# Fitting a Helical Minibinder to a DUF5619 Surface

A protein surface that mixes aromatic rings, small nonpolar groups, charges and exposed backbone poses a chemical problem. A binder has to cover the greasy parts while offering new partners to the polar groups it takes away from water. The site studied here, on a DUF5619 domain-containing protein from Desulfosarcina, posed that problem for a 94-residue minibinder.

Target sequence: MAKAPLKYQLINPLKIKSEQSDLDFTAARSMAEEKVKSLCPDPKLVSWYDATTGESHPKAECAGSGKPGWLNYAESCRCDTTVDINDEQYVFIYLTQP

Starting binder sequence: SNLSRKERVELLRRLIMEEAKKKNIDGIATLLIELAKEQEIAEAADAVFESLKEVRKETPDPEFIDRLLAKIREEASEEYRPPFDFVIGAFLAQ

Here is the predicted structure of the unmutated complex.
């Protein structure tokens, strides 16, 4: 399957489209958690990015990587699942395996 | 205790700085690990990063900082090793 052109190479992304015009971070996080909990019993949220505000966690970045810190961190933690809401408007990255 | 999570985090940050003034590497490392445990993994990384920056301002000797970072790596459990390795790498890049 050909990859869609994405801004980032996300970790095993599960894409959601929401038609809610005022989707905020809290609602987006709840939506992501509901989706990933339908697939595994105890997902751990490791990092996230909110394109509407530019906020992310972690904010720290490693120089020279070419990736944002929230993606770099998730990879270093061996995360295995991403919920991508509205084409990277909100990105939540999880570790689902113990 | 009856302290909220926010209040416990603030107490830990103050205690870290008290240990930094004493140059107590073991105390700083222990408290940084406790600080990380009070938060979700993403928030823990940022909190530890900011605390290390404050400690470096208090005790800027590069050899002291190198010894502190080595101690943190030694004390981190396998579960926390990758998050701390990321934070240490980002901190050293500053």
């Amino acid at each position: 399957m050909a990859k869609a052109p994405l801004k980032y190479q996300l970790i095993n992304p599960l894409k959601i489209k929401s038609e809610q015009s005022d989707l905020d971070f809290t609602a987006a996080r709840s939506m992501a958690e509901e989706k990933v909990k339908s697939l595994c019993p105890d997902p751990k949220l490791v990092s996230w990015y909110d394109a509407t505000t530019g906020e992310s966690h972690p904010k720290a970045e490693c120089a020279g990587s070419g990736k944002p810190g929230w993606l770099n961190y998730a990879e270093s933690c061996r995360c295995d699942t991403t919920v991508d809401i509205n084409d990277e408007q909100y990105v939540f990255i999880y570790l689902t395996q113990p | 205790s009856n302290l909220s999570r926010k209040e416990r985090v603030e107490l830990l940050r103050r205690l870290i700085m008290e240990e930094a003034k004493k140059k107590n590497i073991d105390g700083i490392a222990t408290l940084l690990i406790e600080l990380a445990k009070e938060q979700e993994i993403a928030e823990a990384a940022d909190a530890v990063f900011e605390s290390l920056k404050e400690v470096r301002k208090e005790t800027p000797d590069p050899e002291f900082i190198d010894r502190l970072l080595a101690k943190i790596r030694e004390e981190a459990s396998e579960e926390y090793r990758p998050p701390f390795d990321f934070v240490i790498g980002a901190f050293l890049a500053q």

All structures and effects on binding described here came from computation, and none from experiment. Each design was made by mutating the current lead, the best binder up to that point, and was compared with it.

## Helix 3 and the target loop

The first design carried D46L. In binder helix 3, D46 had hydrogen-bonded to target H57 and to the backbone of target K59 and A60, while resting against target P58 and K59. The predicted verdict on binding was unfavorable. No reliable bound arrangement emerged. Leucine is close to aspartate in size but cannot accept hydrogen bonds, so it probably left this polar patch without a partner.

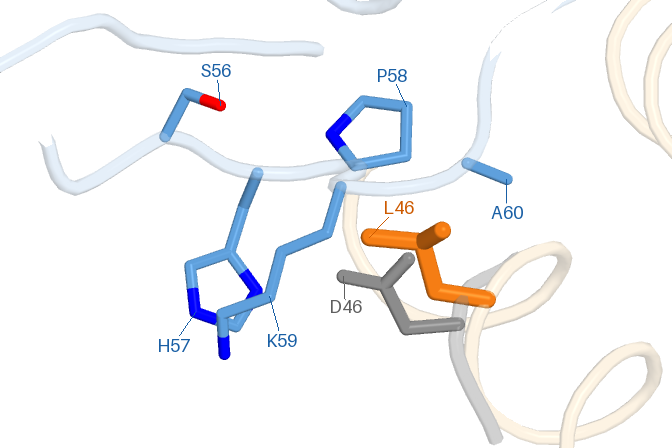
D46L is overlaid on the earlier pose near target H57, P58, K59 and A60, with the old side chain gray, the new one orange and target residues blue. In every panel, a dashed line is a polar contact in that particular model; some don't hold up in repeat predictions, and the text doesn't count them.

The next design combined A45R and A93I. Binder A45 had nestled against target P58 and Y73, while A93, in helix 5, had only grazed target A63. Set against the current lead, this variant was predicted to be a far weaker binder, and it could not be placed with confidence. A long, charged arginine seemed ill suited to a space that had held a methyl group, although the isoleucine may have contributed.

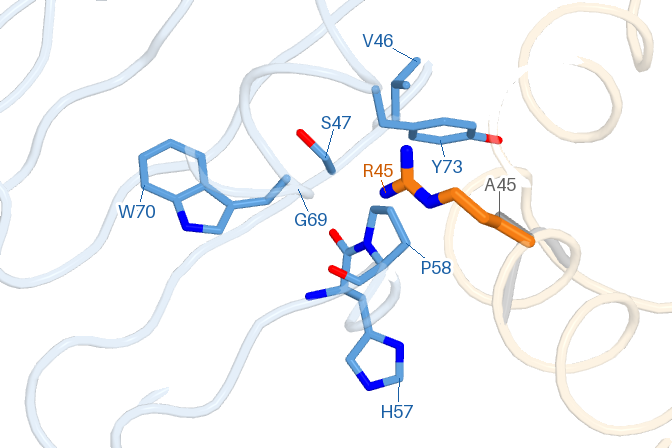
A45R is overlaid on the earlier pose near target V46, H57, P58 and Y73.

Another design paired E43A, at a residue that had just brushed target H57, with A45V, again beside target P58 and Y73. These mutations rendered the binder less potent in the prediction, and its placement was uncertain. Branched valine may have crowded the site, and it favors helices less than alanine does, but its effect could not be separated from the loss of the glutamate.

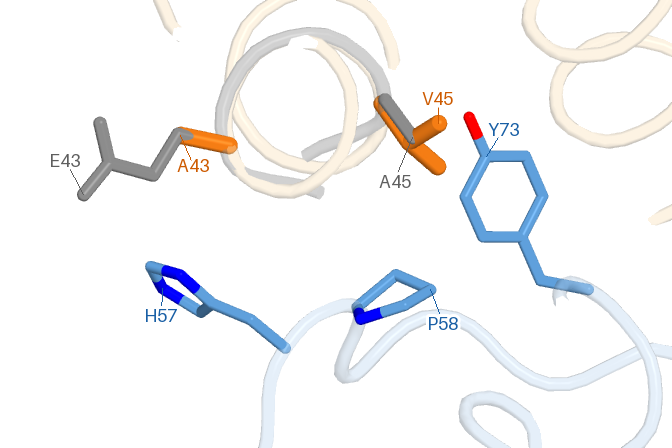
A45V and E43A are shown with target H57, P58 and Y73.

## Contacts around target Y73 and A60

I41M and A93S came next. Binder I41, in helix 3, had lain against target V46 and Y73 and hydrogen-bonded to Y73 through its backbone, whereas A93 had barely reached target A63. Carrying both mutations, the binder formed a stronger predicted interaction, and it became the current lead. M41 kept the old contacts and extended to target C77. S93 settled against target C62 and A63 and hydrogen-bonded to the A63 backbone, although binder D46 lost its bond to target H57. The flexible methionine, the new hydroxyl or both could have supplied the gain.

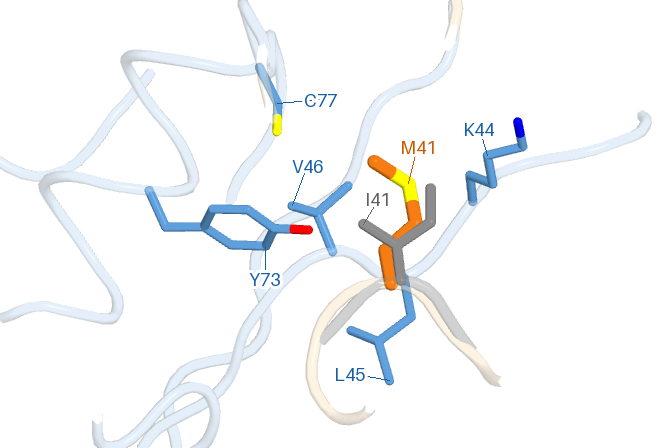
I41M is shown with target V46, Y73 and C77.

M41L was then combined with F86R. Binder M41 had touched target V46, Y73 and C77, and F86, in helix 5, had spread across target P58, A60, C62, G69, N72 and Y73. The computed verdict was strongly unfavorable, with no dependable model of the complex. Putting a charge where a ring had covered a largely nonpolar patch was the likelier cause, though the leucine was not tested alone.

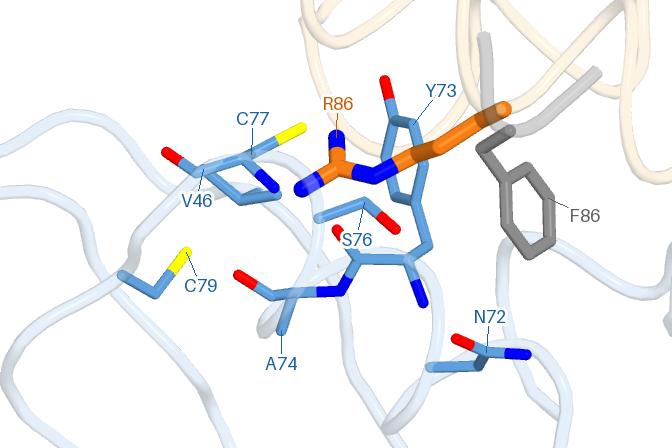
F86R is overlaid on the earlier pose near target N72, Y73, S76 and C77.

K22A changed a residue of binder helix 1 that had made no lasting contact with the target. The variant was predicted to be about equivalent to the current lead and was not kept. Alanine made no steady contact either, as expected for a position away from the interface.

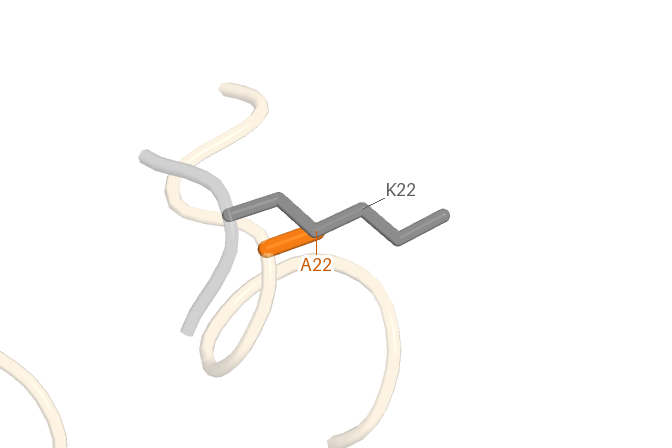
K22A is shown with no target residue close enough to be drawn.

F49Y added a hydroxyl to a helix 3 ring that had leaned on target A60. It rendered the binder neither appreciably more nor less potent in the prediction, and the current lead stayed. Y49 still leaned on target A60. Elsewhere, binder D46 regained its bond to target H57, and M41 stopped packing on target Y73. The ring apparently did the work, and the hydroxyl was merely tolerated.

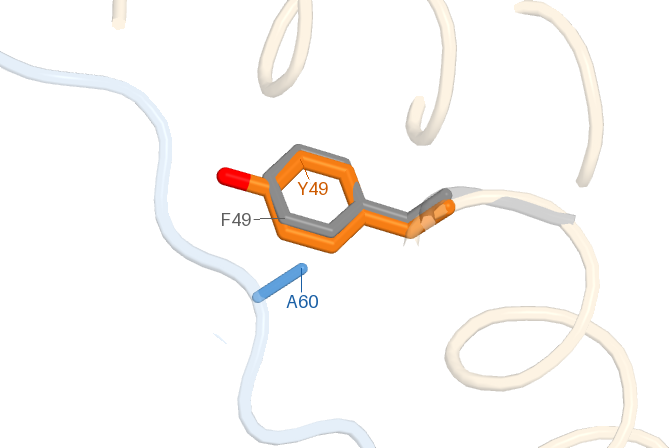
F49Y is shown with target A60.

## The start of helix 3 and the target strands

The following design carried A42M and P83Y. Binder A42 had touched target H57, and P83, in helix 5, had sat against target Y73 and C77. With these mutations, the modelled interaction was weaker than that of the current lead. M42 reached target L45 as well as H57, and binder Q94 gained a hydrogen bond to the backbone of target E61. However, Y83 no longer met target C77, binder M41 left target V46, and the salt bridge from binder E40 to target R29 broke. Either bulky replacement may have shifted the binder out of register.

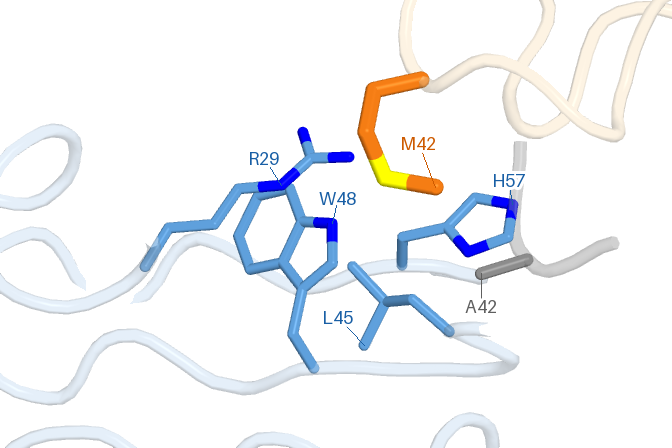
A42M is shown with target R29, L45, W48 and H57, with the old binder overlaid on the new pose.

A42P changed the same alanine beside target H57, this time alone. The predicted verdict was strongly favorable, and this design became the current lead. P42 fitted against target H57 and the strand running through L45, V46, S47 and W48. Binder E43 now packed on target H57, D46 recovered its bond to that histidine, and P82 met target C77. In exchange, binder M41 gave up packing on target Y73 and C77, and F86 on target P58. Proline disrupts the middle of a helix but is often comfortable in its first turn. Here it probably both stiffened the backbone and offered the strand a compact nonpolar surface.

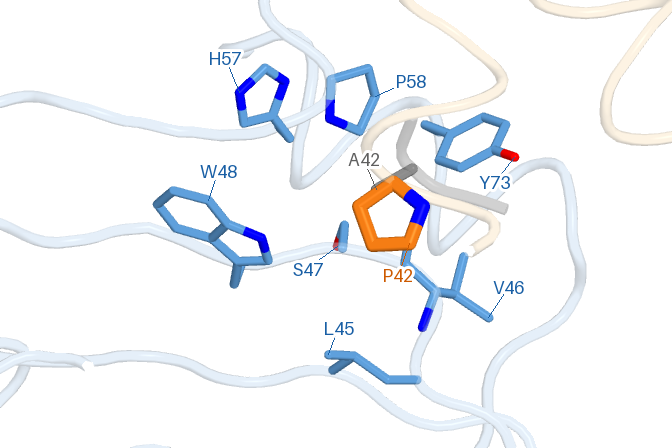
A42P is shown with target L45, V46, S47, W48 and H57.

## Polar and nonpolar contacts across the site

D46R was paired with Q94Y. Binder D46 had hydrogen-bonded to target H57 and the K59 and A60 backbone, and the terminal Q94 to the backbone of target E61. Against the current lead, this variant was a much weaker predicted binder, and no trustworthy complex was obtained. Arginine's side chain donates hydrogen bonds where aspartate's accepts them. As with leucine, losing the short acceptor was a plausible cause, though Q94Y may have shared the blame.

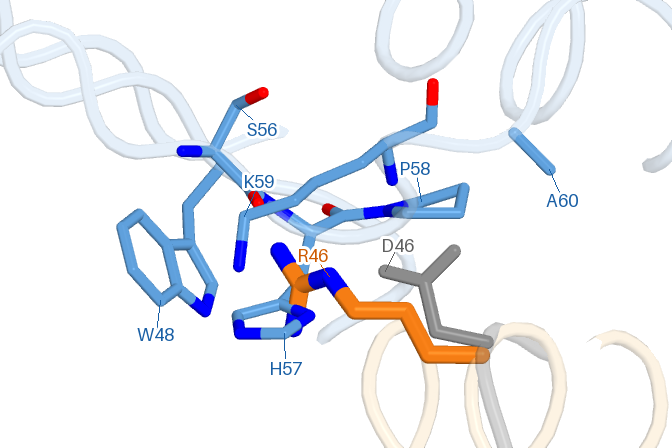
D46R is overlaid on the earlier pose near target H57, P58, K59 and A60.

F86L replaced the binder ring that had covered target A60, G69, N72, Y73 and S76. It rendered the binder far less potent by computation and left its position on the target in doubt. Because leucine is also hydrophobic, this single mutation suggested that the patch needed the breadth and flatness of a ring.

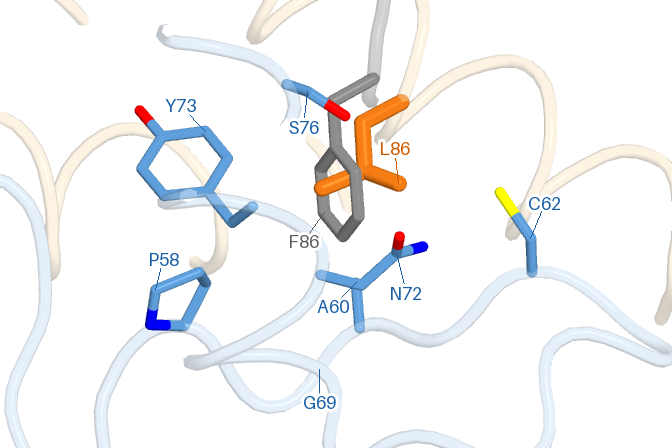
F86L is shown with target A60, G69, N72, Y73 and S76.

M41E altered the binder residue that had packed on target V46 and bonded to target Y73 through its backbone. Carrying it, the binder formed a much weaker predicted interaction. E41 touched both residues and hydrogen-bonded to Y73. Binder F86 also reached target C62, and S93 bonded to the target E61 backbone. Yet the salt bridge to target R29 disappeared, along with the contacts of binder P42 with target S47 and binder E43 with target H57. Stripping water from a carboxylate in nonpolar surroundings probably cost more than the new contacts repaid.

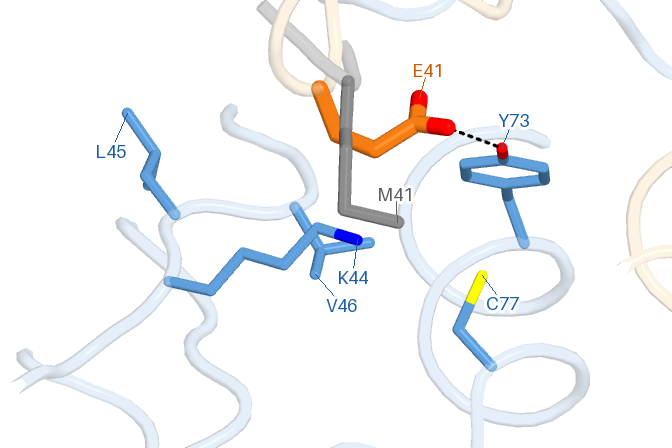
M41E is shown with target V46, Y73 and C77.

P42G and P83F replaced two binder prolines, one that had lain along target L45 to W48 and H57, and one that had touched target Y73 and C77. The modelled verdict was strongly unfavorable. G42 made only a backbone hydrogen bond with target V46, and F83 touched Y73 but not C77. Binder M41 traded its backbone bond to target Y73 for packing, F86 reached target P58, and A45 pulled away from both those residues. Losing the rigid ring at 42 could explain much of this, although a large aromatic at 83 had again accompanied a decline.

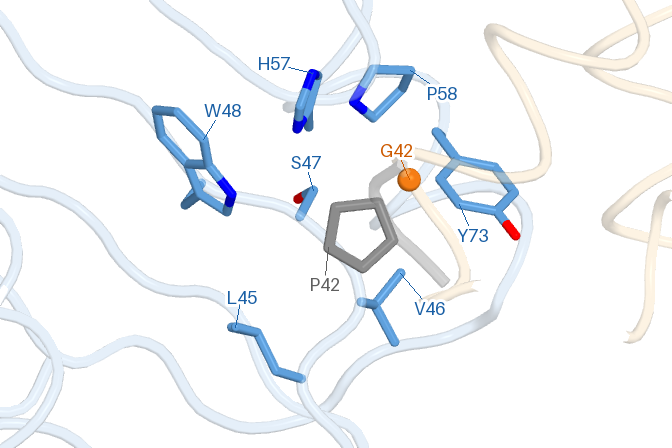
P42G is shown with target L45, V46, S47, W48 and H57.

## The rim and helix 5

A36H and E79Y lay at the edge of the interface. Binder A36, in helix 2, had made no steady target contact, and E79, in helix 4, had just skimmed target K44. Set against the current lead, the variant was a stronger predicted binder, and it took over as lead. H36 only grazed target Y73, Y79 had no persistent partner, and binder F86 regained contact with target P58. These small changes did not clearly explain the gain, and neither mutation could be credited alone.

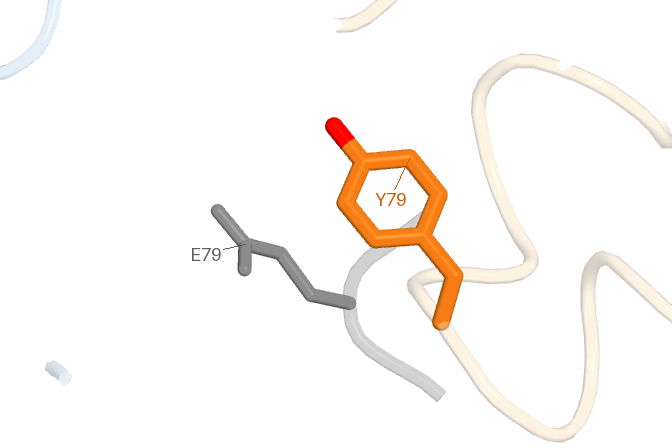
E79Y is shown with the old binder overlaid on the new pose and no target residue close enough to be drawn.

The next design joined Y80M to F86I. Binder Y80, in a loop, had lightly touched target C77 and L95, while F86 had covered target P58, A60, G69, N72 and Y73. The pair rendered the binder less potent in the prediction. M80 made no lasting contact, and I86 touched only target N72 and S76. Binder H36 and M41 found new contacts with target Y73, and Y79 with target R78. However, the salt bridge to target R29, the M41 backbone bond and the contact of binder P82 with target C77 were lost. As with leucine, an aliphatic side chain seemed unable to cover the ring's footprint, though Y80M clouded the comparison.

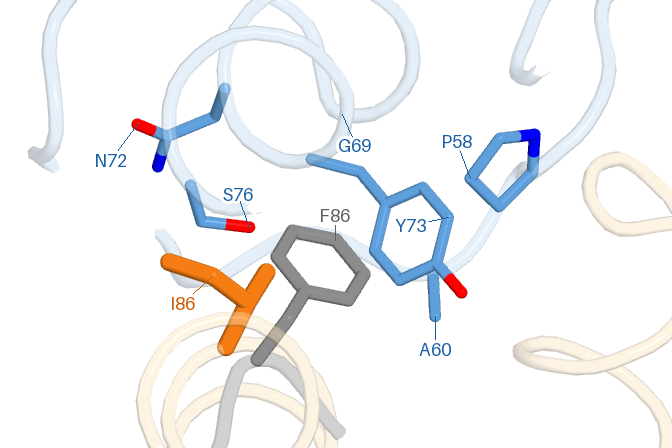
F86I is shown with target P58, A60, G69, N72, Y73 and S76.

## Helix 3 against the strands and loop

P42E replaced the binder proline that had fitted along target L45 to W48 and H57. Carrying it, the binder formed a far weaker computed interaction. E42 took over the salt bridge to target R29 from binder E40, and it packed on and made a backbone hydrogen bond with target L45, but the rest of the proline's packing vanished. Among other shifts, binder H36 bonded to target Y73 and E43 left target H57. Relocating a salt bridge apparently did not make up for the lost fit.

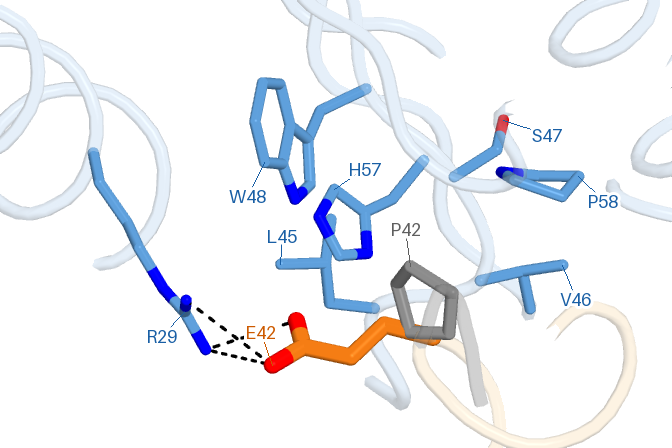
P42E is shown with target R29, L45, V46, S47, W48 and H57.

A45V was then paired with F49P. Binder A45 had touched target P58 and Y73, and F49 had touched target A60. The predicted verdict was strongly unfavorable, and no bound arrangement could be trusted. Unlike position 42, position 49 lay well inside helix 3, where proline would break the backbone hydrogen bonding. Crowding by valine may have added to the damage.

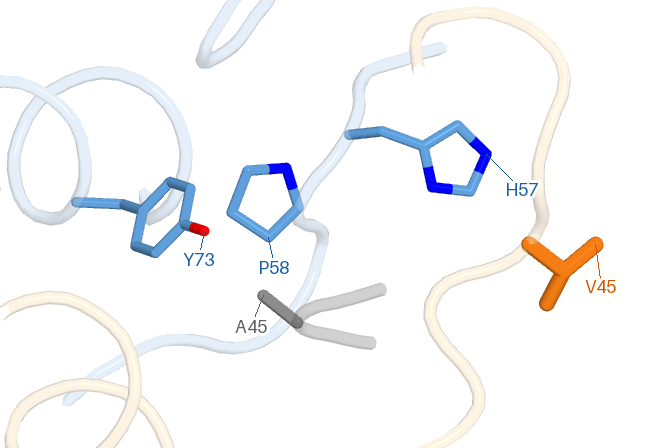
A45V is overlaid on the earlier pose near target H57, P58 and Y73.

A45R and F86Y changed two binder residues that had both rested on target P58 and Y73, with F86 also covering target A60, G69 and N72. This variant was predicted to bind far more weakly than the current lead, and its placement was unreliable. The result agreed with a shortage of room at 45, so it could not show whether tyrosine alone would be tolerated at 86.

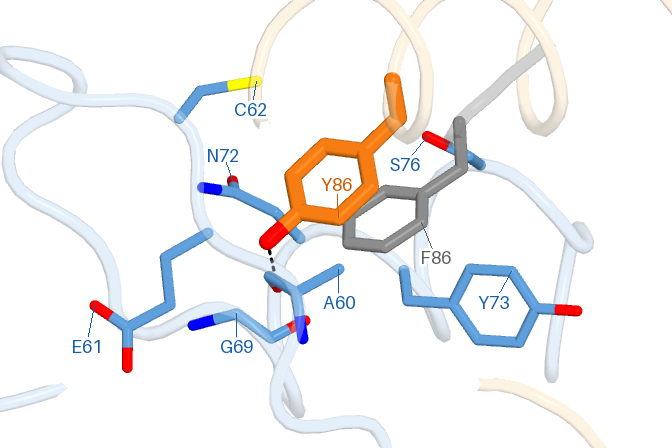
F86Y is shown with target A60, C62, G69, N72 and Y73.

M41P with P42G moved the proline back by one position. Binder M41 had contacted target V46 and Y73, and P42 had lain against target L45 to W48 and H57. The mutations rendered the binder much less potent in the prediction. P41 packed on target K44, V46 and Y73 and kept the backbone bond to Y73, but G42 again offered only a backbone bond to target V46. Binder A45 lost target P58, and D46 lost its bond to target H57. A neighboring proline apparently could not replace the ring at 42.

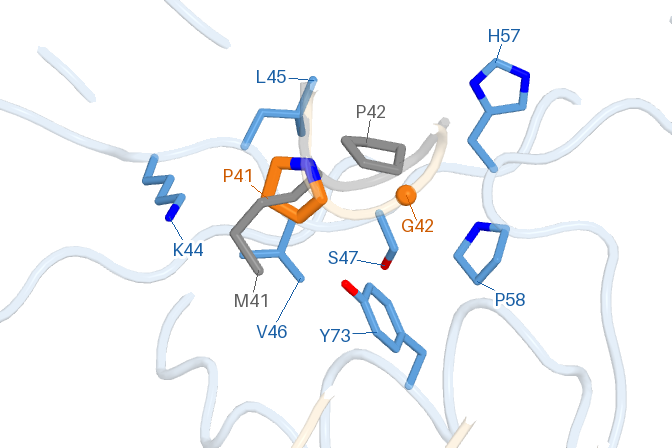
M41P and P42G are shown with target K44, L45, V46, S47, H57 and Y73.

## What this target asks of a binder

The best design overall carried A36H, I41M, A42P, E79Y and A93S. Its interface was modelled with confidence, and it was predicted to bind far better than the starting design.

Final binder sequence: SNLSRKERVELLRRLIMEEAKKKNIDGIATLLIELHKEQEMPEAADAVFESLKEVRKETPDPEFIDRLLAKIREEASEYYRPPFDFVIGAFLSQ

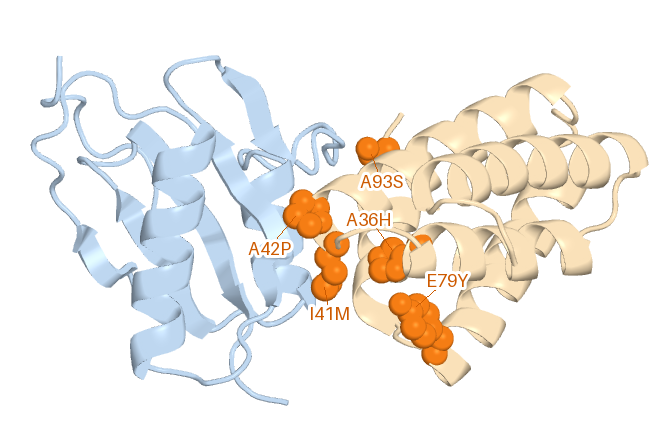
The final complex is shown with the target pale blue, the binder pale orange and the side chains that differ from the start as orange spheres.

The predictions favored an interface carried by binder helices 3 and 5. The clearest preferences, each supported by a single mutation, were for proline at 42 against the target strand and H57, a short hydrogen-bond acceptor such as aspartate at 46 facing the target loop, phenylalanine at 86 beside target Y73, and methionine over glutamate at 41. Position 49 accepted either phenylalanine or tyrosine.

Less certain support, drawn from paired mutations, went to alanine at 45, compact proline at 83, serine at 93 near the target A63 backbone, and H36 with Y79 at the rim. The salt bridge from binder E40 to target R29 was lost in several designs predicted to be weaker, but it was never tested directly.

The predictions argued against added bulk at 45 or 83, charge at 41, 42 or 86, glycine at 42, aliphatic replacements for the ring at 86, removal of the acceptor at 46, and proline deep within helix 3. Overall, they favored close nonpolar fit and a well-partnered target backbone over extra contacts gained at the expense of that fit.